Scientist: The target is the FAD assembly factor SdhE from Pseudomonadota: MDDEIELRKLRWRCRRGMRELDQLLGRWLEQCWRQSPTHERALFLQLLDSEDDRLWRWFLGHEVPEDAGLADLIARIRALPD

The starting antibody Fv has a heavy chain (HC) and a light chain (LC), each numbered sequentially: VH: QVQLVESGGGVVQPGRSLRLSCAASGFTISKDNMHWVRQAPGKGLEWVAVIFIFGNIKYSVDSVKGRFTISRDNSKNTLFLQMNSLRAEDTAVYYCAKEEVTPGSPLGLDVWGQGTTVTVSS VL: QSVLTQPPSVSAAPGQKVTISCSGSSSLDDDFKVSWYQQLPGTAPKLLIYDNNKRPSGIPDRFSGSKSGTSTTLGITGLQTGDEADYYCGTIDYSLAQWVFGGGTKLTVL

A model of the two together, with the target as the first chain:
């Protein structure tokens, strides 16, 4: 029950106004959120708190986050099929 | 520049169907969440439905669930509202609206059409 | 039960300041965000304020918004006869999966 309300909130929150980020974040949310364990969901929420220019540098591979969990999550998001 | 134009309104009897169209120009309709909002004569605004950039994600107000379907045709840059089993209380001006996207901020409906009128009467 | 509650009308003289309230129900998260819309007679609504207090390009700074707890307000200073309109607040109610509007406030400029 609470998972569905949180998913609804995240559907709006993944809209960053940059087409590439919207697709990357939204795709992971729709494919992975429901099956993800609590710690992975927490990493995704932490990712969503990041500034858009930093997110974009991470997804381009121009910068690697210091948190190894975030780095691993970004790699998994990038690897998702369209 | 960015523009929304509704069409397809008319006078219909209760129980009948009608399909509204909203032609978008100046932006790509599939890249923004799109909404229908209605306003009964002399009344306030009532939100009706949204379709997300992922087109399988849709929400609607309870009073129209099972009767109205929001959809879009990306090749025509056009939003639709299929209205089935129409009732007198569905009588309203129907607006389409585009959701504004601002990083880190909740969204407003920043571009509206001028509306199309639906009248359901016997 | 209205999710957003507005007074049905307010009035003030040209040049004065007016505020229009919009109160959120307990169904909304404490940090809900509002947008405000102006509807001039016979026209479509126009976005005035988003994210509680931000103005889109082209909206003069005499329009302002604020939020404290569940209480939100639209402020209009230097009232003009052209401000006579209906004003709506709107938000997303995630528990309902719906966008919702307040009932609207008719502003009369006397």
């Amino acid at each position: 029950m609470d998972d569905e309300i949180e998913l609804r909130k995240l559907r709006w929150r993944c809209r960053r106004g940059m087409r590439e980020l919207d697709q990357l974040l939204g795709r992971w949310l729709e494919q992975c959120w429901r099956q993800s364990p609590t710690h992975e969901r927490a990493l995704f929420l932490q990712l969503l708190d990041s500034e858009d220019d930093r997110l974009w540098r991470w997804f381009l591979g121009h910068e690697v986050p210091e948190d190894a969990g975030l780095a691993d999550l970004i790699a998994r998001i990038r690897a998702l099929p369209d | 520049q960015v523009q929304l134009v509704e069409s397809g309104g008319g006078v219909v009897q209760p129980g009948r169907s009608l399909r509204l169209s909203c032609a978008a120009s100046g932006f790509t309709i599939s890249k923004d969440n799109m909404h229908w909002v209605r306003q009964a004569p002399g009344k306030g605004l009532e939100w009706v439905a949204v379709i997300f950039i992922f087109g399988n994600i849709k929400y609607s107000v309870d009073s129209v669930k099972g009767r109205f379907t929001i959809s879009r045709d990306n090749s025509k840059n056009t939003l639709f509202l299929q209205m089935n089993s129409l009732r007198a209380e569905d009588t309203a001006v129907y607006y389409c609206a585009k959701e504004e996207v601002t990083p880190g901020s909740p969204l407003g409906l920043d571009v509206w059409g001028q509306g199309t009128t639906v009248t359901v009467s016997s | 039960q209205s999710v957003l509650t507005q007074p049905p009308s307010v009035s003030a003289a040209p040049g004065q300041k007016v505020t229009i309230s919009c109160s959120g129900s307990s169904s909304l998260d404490d940090d809900f965000k509002v947008s405000w819309y102006q509807q001039l007679p016979g026209t479509a609504p126009k976005l005035l304020i988003y994210d509680n207090n931000k103005r889109p390009s082209g909206i003069p700074d005499r329009f302002s918004g604020s939020k404290s707890g569940t209480s939100t307000t639209l402020g209009i200073t230097g009232l003009q006869t052209g401000d006579e309109a209906d004003y709506y607040c709107g938000t997303i109610d995630y528990s309902l999966a719906q966008w919702v509007f307040g009932g609207g406030t008719k502003l009369t400029v006397l």

All structures and outcomes here come from computational prediction, not measurement.

What happens with HC N33Y, in CDR-H1?

Colleague: The modelled interface deteriorates. In the starting design, our baseline, HC Asn33 hydrogen bonds to target Arg15. With tyrosine there, the antibody cannot be placed reliably on SdhE, so there are no new contacts to interpret. The ring may be a poor fit where a small amide sat.

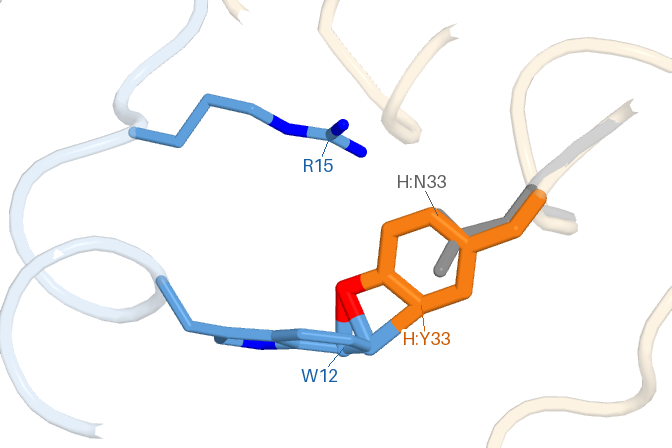
HC N33Y near target Trp12 and Arg15, with the old binder laid onto the new pose, the old side chain in gray, the new one in orange and target residues in blue. Throughout, dashed lines are the polar contacts of just the one model drawn; a bond that most other predictions lack is treated as absent in the text.

Scientist: What about HC E99R, in CDR-H3?

Colleague: This also makes the modelled interface deteriorate. HC Glu99 hydrogen bonds to target Trp12, whereas the arginine variant has no dependable binding geometry. A carboxylate can accept a hydrogen bond from the tryptophan ring and arginine cannot. Adding positive charge beside an arginine-rich surface probably hurts too.

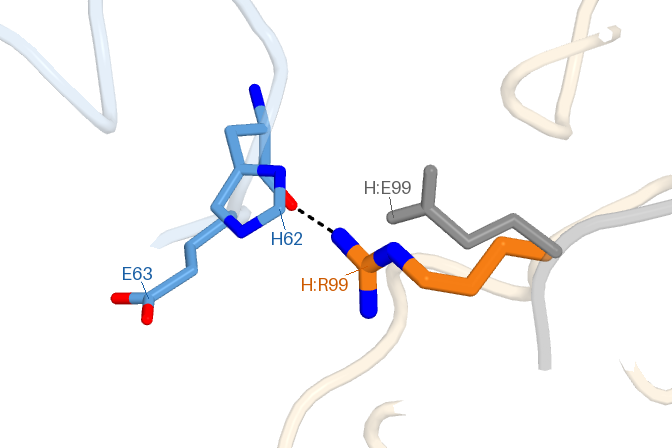
HC E99R with target His62 and Glu63, the old binder superimposed on the new pose.

Scientist: Suppose HC D32H in CDR-H1 is combined with HC P103K in CDR-H3.

Colleague: The modelled interface improves, and both mutations enter the baseline. HC Asp32 forms a salt bridge with target Arg15, which the histidine only grazes. HC Pro103 rests against target Asp52, while the lysine lightly brushes target Arg15, Arg16 and the stretch from Asp49 to Asp52.

That stretch is acidic, so a positive side chain may suit it. Still, trading a salt bridge for glancing contacts does not readily explain the gain, and neither mutation can be credited alone.

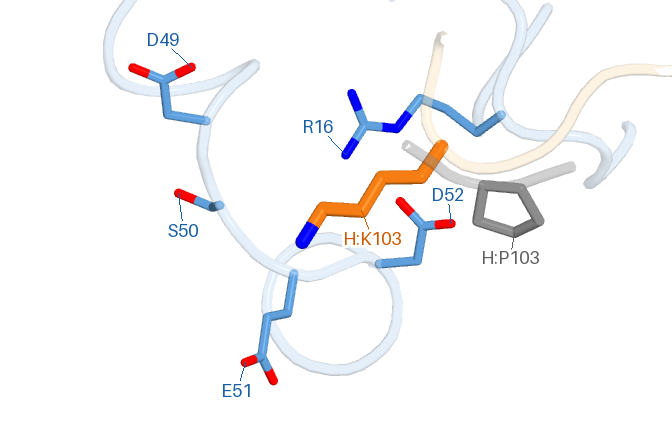
HC P103K with target Arg16, Asp49, Ser50, Glu51 and Asp52.

Scientist: How does HC N33V fare together with HC V101E, in CDR-H3?

Colleague: The modelled interface deteriorates sharply. In the baseline, HC Asn33 just reaches target Trp12 and Arg15, and HC Val101 lies against that same arginine. The variant's placement is too uncertain to read. One mutation removes a polar amide and the other puts charge at a nonpolar contact, so either or both could be responsible.

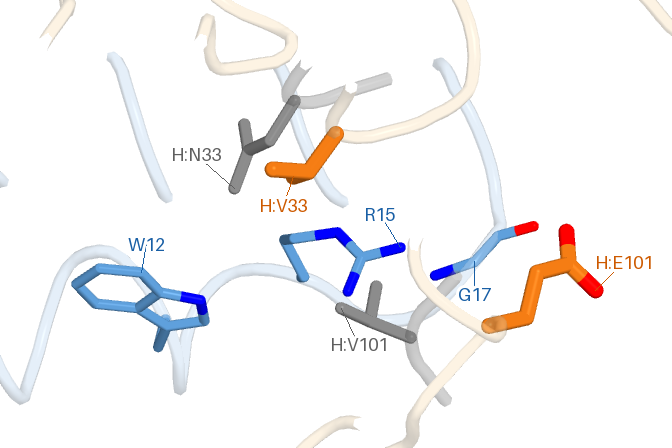
HC V101E and HC N33V with target Trp12, Arg15 and Gly17.

Scientist: And HC I53Y, in CDR-H2?

Colleague: The modelled interface improves greatly, making this the new baseline. Like the isoleucine, HC Tyr53 sits against target Arg15 and Asp22. The added contacts appear elsewhere: HC His32 now packs against target Arg15 and hydrogen bonds to it, and LC Tyr94 gains a backbone hydrogen bond to target Arg8. My inference is that the broad ring fits this surface better and helps the surrounding loops settle.

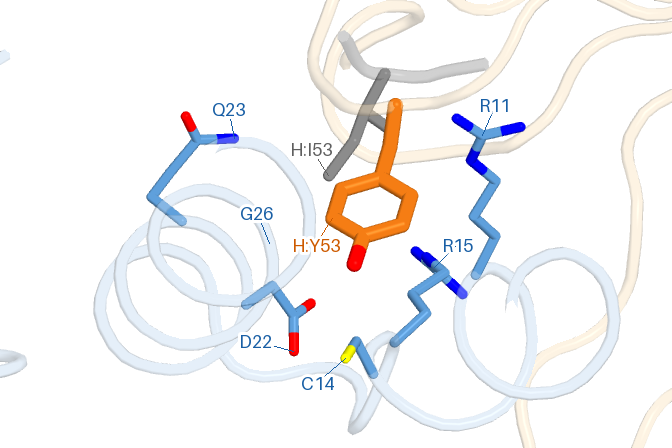
HC I53Y among target Arg11, Cys14, Arg15, Asp22, Gln23 and Gly26.

Scientist: What does HC N33A do on that background?

Colleague: It causes a large deterioration in the modelled interface, leaving no trustworthy pose. HC Asn33 has only a marginal contact with target Trp12 in this baseline, so direct contacts don't explain the size of the loss. Since tyrosine and the pair containing valine also fare poorly, asparagine's particular size and polarity may help shape CDR-H1.

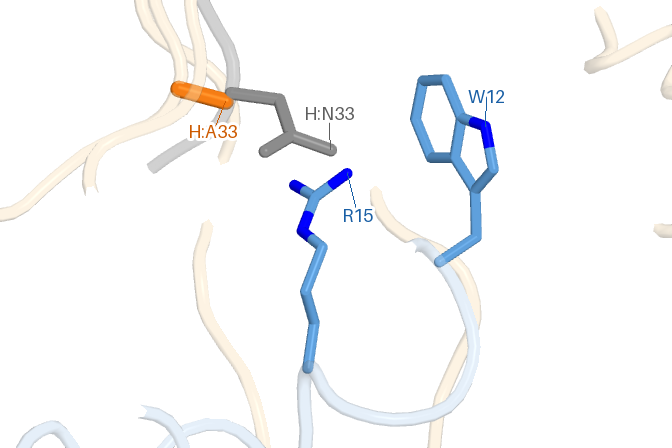
HC N33A beside target Trp12 and Arg15.

Scientist: How about HC I57H, in CDR-H2?

Colleague: The modelled interface deteriorates. HC Ile57 packs against target Arg11 and Glu30, and histidine keeps both contacts while adding hydrogen bonds to each. Elsewhere, HC Val101 picks up target Arg16, but HC Tyr59 loses its packing against target Trp12. The new bonds may not repay that loss and the cost of stripping water from polar groups. Extra hydrogen bonds do not guarantee a better design.

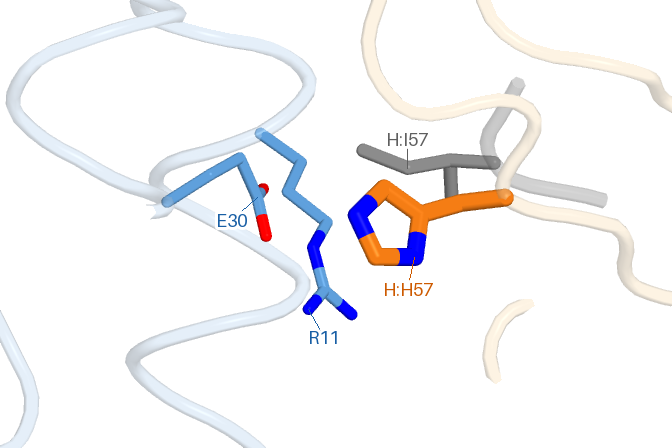
HC I57H with target Arg11 and Glu30.

Scientist: Back at position 53, what comes of HC Y53D?

Colleague: With aspartate, the modelled interface deteriorates. It still contacts target Arg15 and Asp22, and forms a salt bridge with the arginine, but it also brings its negative charge close to that of Asp22. CDR-H1 contacts shift as well: HC Asn33 gains packing and a hydrogen bond with target Arg15, HC His32 loses both, and HC Lys31 stops packing against target Arg19. A neutral ring seems better suited to a spot bordered by both charges.

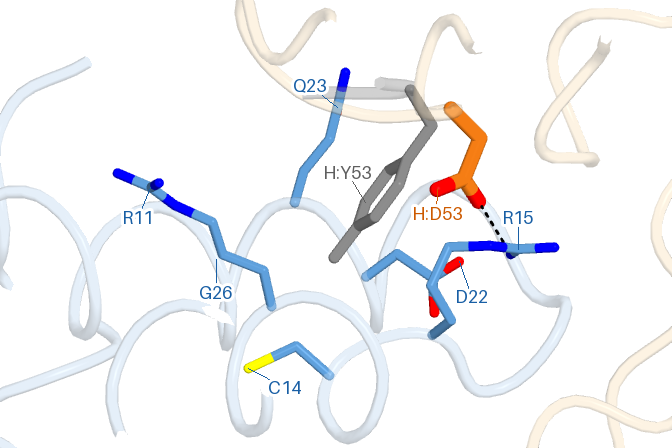
HC Y53D with target Arg15, Asp22 and neighbouring residues.

Scientist: What is the effect of HC H32S?

Colleague: The modelled interface deteriorates relative to the baseline. Serine preserves the hydrogen bond to target Arg15 but lacks the packing that HC His32 provides. HC Val101 gains a contact with target Arg16, apparently without making up the difference. This suggests that the histidine ring contributes by covering the arginine as well as bonding to it.

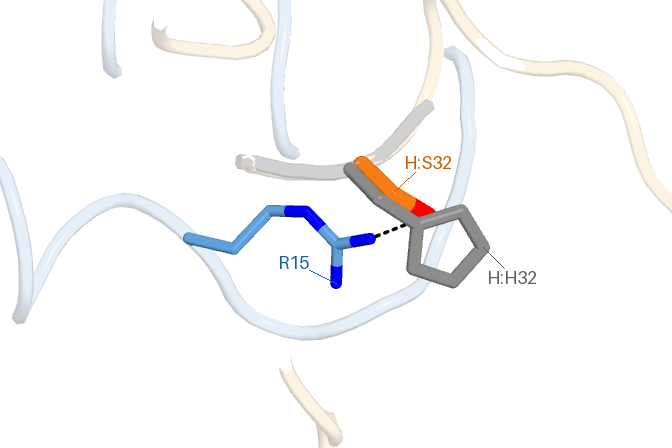
HC H32S next to target Arg15.

Scientist: And HC F54E, in CDR-H2?

Colleague: Here too the modelled interface deteriorates. HC Phe54 lies along a target helix, across Gln23, Gly26, Arg27 and Glu30, while glutamate finds no persistent partner. HC Tyr53 gains a hydrogen bond to the backbone of target Asp22, and HC Lys31 loses its packing with target Arg19. Glycine has no side chain, so target Gly26 probably leaves a shallow hollow that a ring fills better than a flexible, charged group.

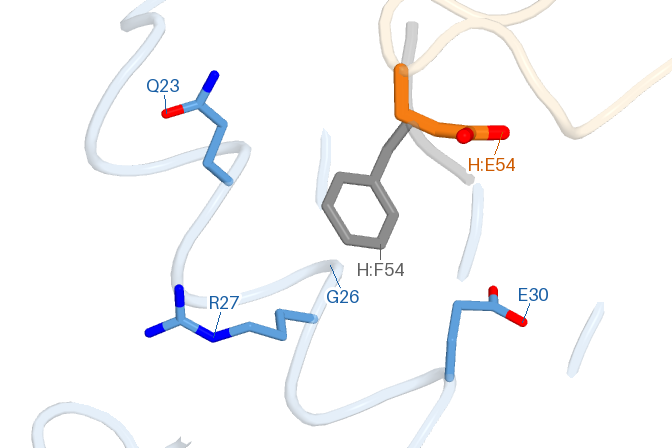
HC F54E with target Gln23, Gly26, Arg27 and Glu30.

Scientist: Take HC G104D in CDR-H3 together with LC A97I in CDR-L3.

Colleague: That pair makes the modelled interface deteriorate severely, and the predicted arrangement becomes unreliable. In the baseline, HC Gly104 skims target Trp12, Arg13, Arg15 and Arg16, and LC Ala97 sits against target Arg8. Both mutations enlarge a small residue close to the target, so crowding is plausible, and losing glycine may also restrict the loop's backbone. Their effects cannot be separated.

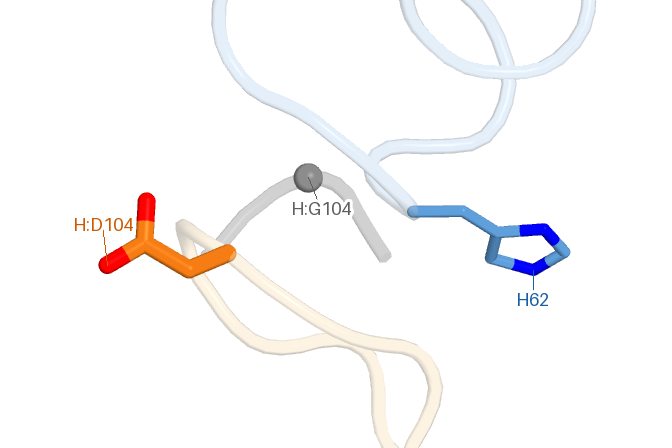
HC G104D with target His62, the old binder overlaid on the new pose.

Scientist: What about HC F54W with LC Y94F, in CDR-L3?

Colleague: The modelled interface deteriorates markedly. HC Trp54 retains packing with target Gly26, Arg27 and Glu30 and adds a hydrogen bond to the Gly26 backbone, but gives up target Gln23. LC Phe94 still lies against target Lys9 and Trp12, yet lacks the tyrosine's backbone hydrogen bond to target Arg8. HC Tyr59 also loses its packing with target Trp12.

The missing bond does not use the tyrosine hydroxyl, so its loss hints at a shift in how the antibody sits. Either mutation could cause that, conservative as both look.

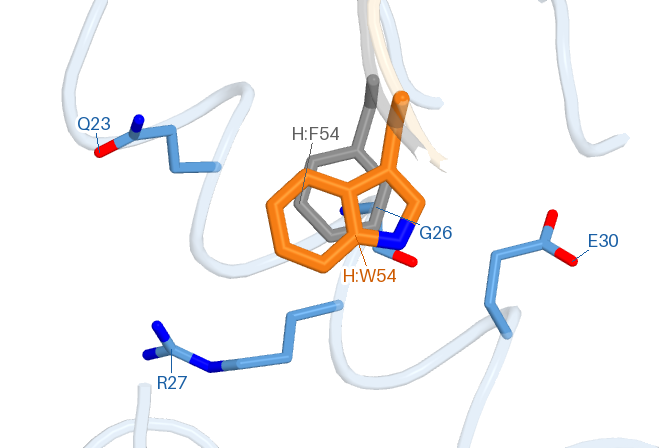
HC F54W alongside target Gln23, Gly26, Arg27 and Glu30.

Scientist: How does HC F52Y, in CDR-H2, turn out?

Colleague: There is a steep deterioration in the modelled interface. HC Phe52 nestles against target Arg11 and Trp12, and with tyrosine the prediction settles on no convincing complex. The only addition is a hydroxyl, which suggests that the ring's tip has no spare room or no partner for a polar group.

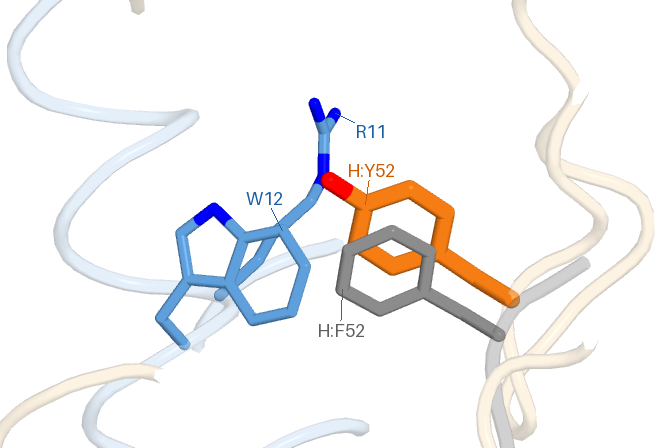
HC F52Y with target Arg11 and Trp12.

Scientist: What happens with HC K31D, in CDR-H1?

Colleague: The modelled interface improves, and the mutation joins the baseline. HC Lys31 makes a backbone hydrogen bond to target Arg15 and lies against target Arg19, another positive residue. Aspartate keeps both contacts and adds a salt bridge with Arg19, while HC Val101 gains packing with target Arg16. The likely reason for the gain is that repulsion becomes attraction with the existing contacts intact.

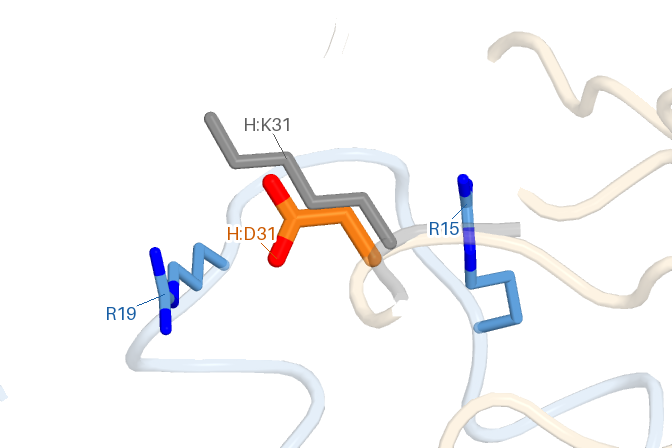
HC K31D with target Arg15 and Arg19.

Scientist: And HC F54Q?

Colleague: The modelled interface deteriorates. Where HC Phe54 spans the target helix from Gln23 to Glu30, glutamine merely brushes Glu30. A backbone hydrogen bond appears between HC Gly104 and target Arg15, but that arginine loses its packing with HC His32 and its salt bridge with HC Glu100. HC Asp31 also stops packing against target Arg19. Because neutral glutamine falls short as glutamate does, loss of the ring is a likelier explanation than charge alone.

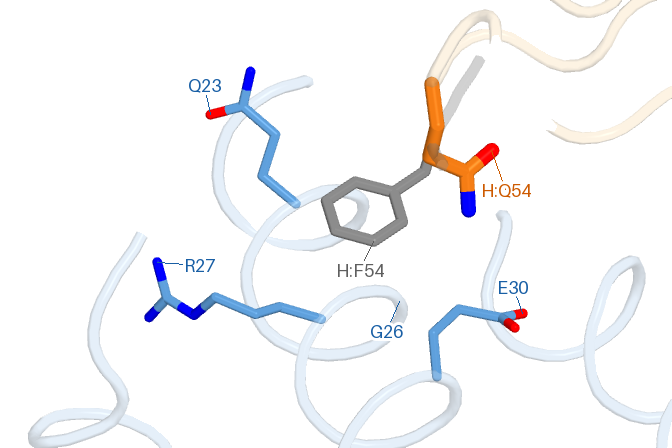
HC F54Q near target Gln23, Gly26, Arg27 and Glu30.

Scientist: Which variant is best overall?

Colleague: The one carrying HC K31D, D32H, I53Y and P103K, with the LC unchanged. Its modelled interface is greatly improved over the start and is predicted with confidence. Its sequence is: VH: QVQLVESGGGVVQPGRSLRLSCAASGFTISDHNMHWVRQAPGKGLEWVAVIFYFGNIKYSVDSVKGRFTISRDNSKNTLFLQMNSLRAEDTAVYYCAKEEVTKGSPLGLDVWGQGTTVTVSS VL: QSVLTQPPSVSAAPGQKVTISCSGSSSLDDDFKVSWYQQLPGTAPKLLIYDNNKRPSGIPDRFSGSKSGTSTTLGITGLQTGDEADYYCGTIDYSLAQWVFGGGTKLTVL

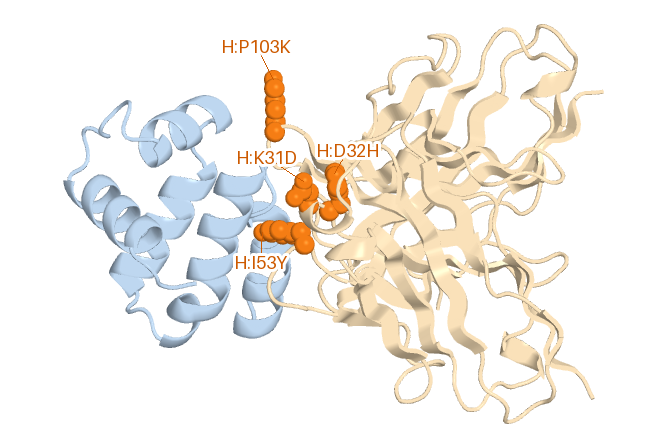
The whole final complex, with SdhE in pale blue, the antibody in pale orange and side chains that differ from the start as orange spheres.

Scientist: So what does SdhE want from a binder?

Colleague: The predictions favor enclosing target Arg15 and Trp12. Around the arginine, they prefer rings at HC His32 and Tyr53, accompanied by HC Val101 packing and a salt bridge from HC Glu100. The tryptophan takes a hydrogen bond with HC Glu99 and aromatic or aliphatic packing from HC Phe52, HC Tyr59, LC Ile92 and LC Tyr94. Nearby, they favor phenylalanine at HC 54 over target Gly26, and nonpolar isoleucine at HC 57 against target Arg11 and Glu30.

Charge is favored where it matches the immediate neighbours, as with HC Asp31 facing target Arg19. LC Asp29 similarly pairs with target Lys9, though no variant tests it, and the value of HC Lys103 alone is unresolved.

The predictions argue against replacing HC Asn33, adding a hydroxyl to HC Phe52, reversing the charge of HC Glu99, or enlarging HC Gly104 and LC Ala97 together. And although this face of SdhE is rich in arginine, they disfavor trading the rings at HC 53 and 54 for acids.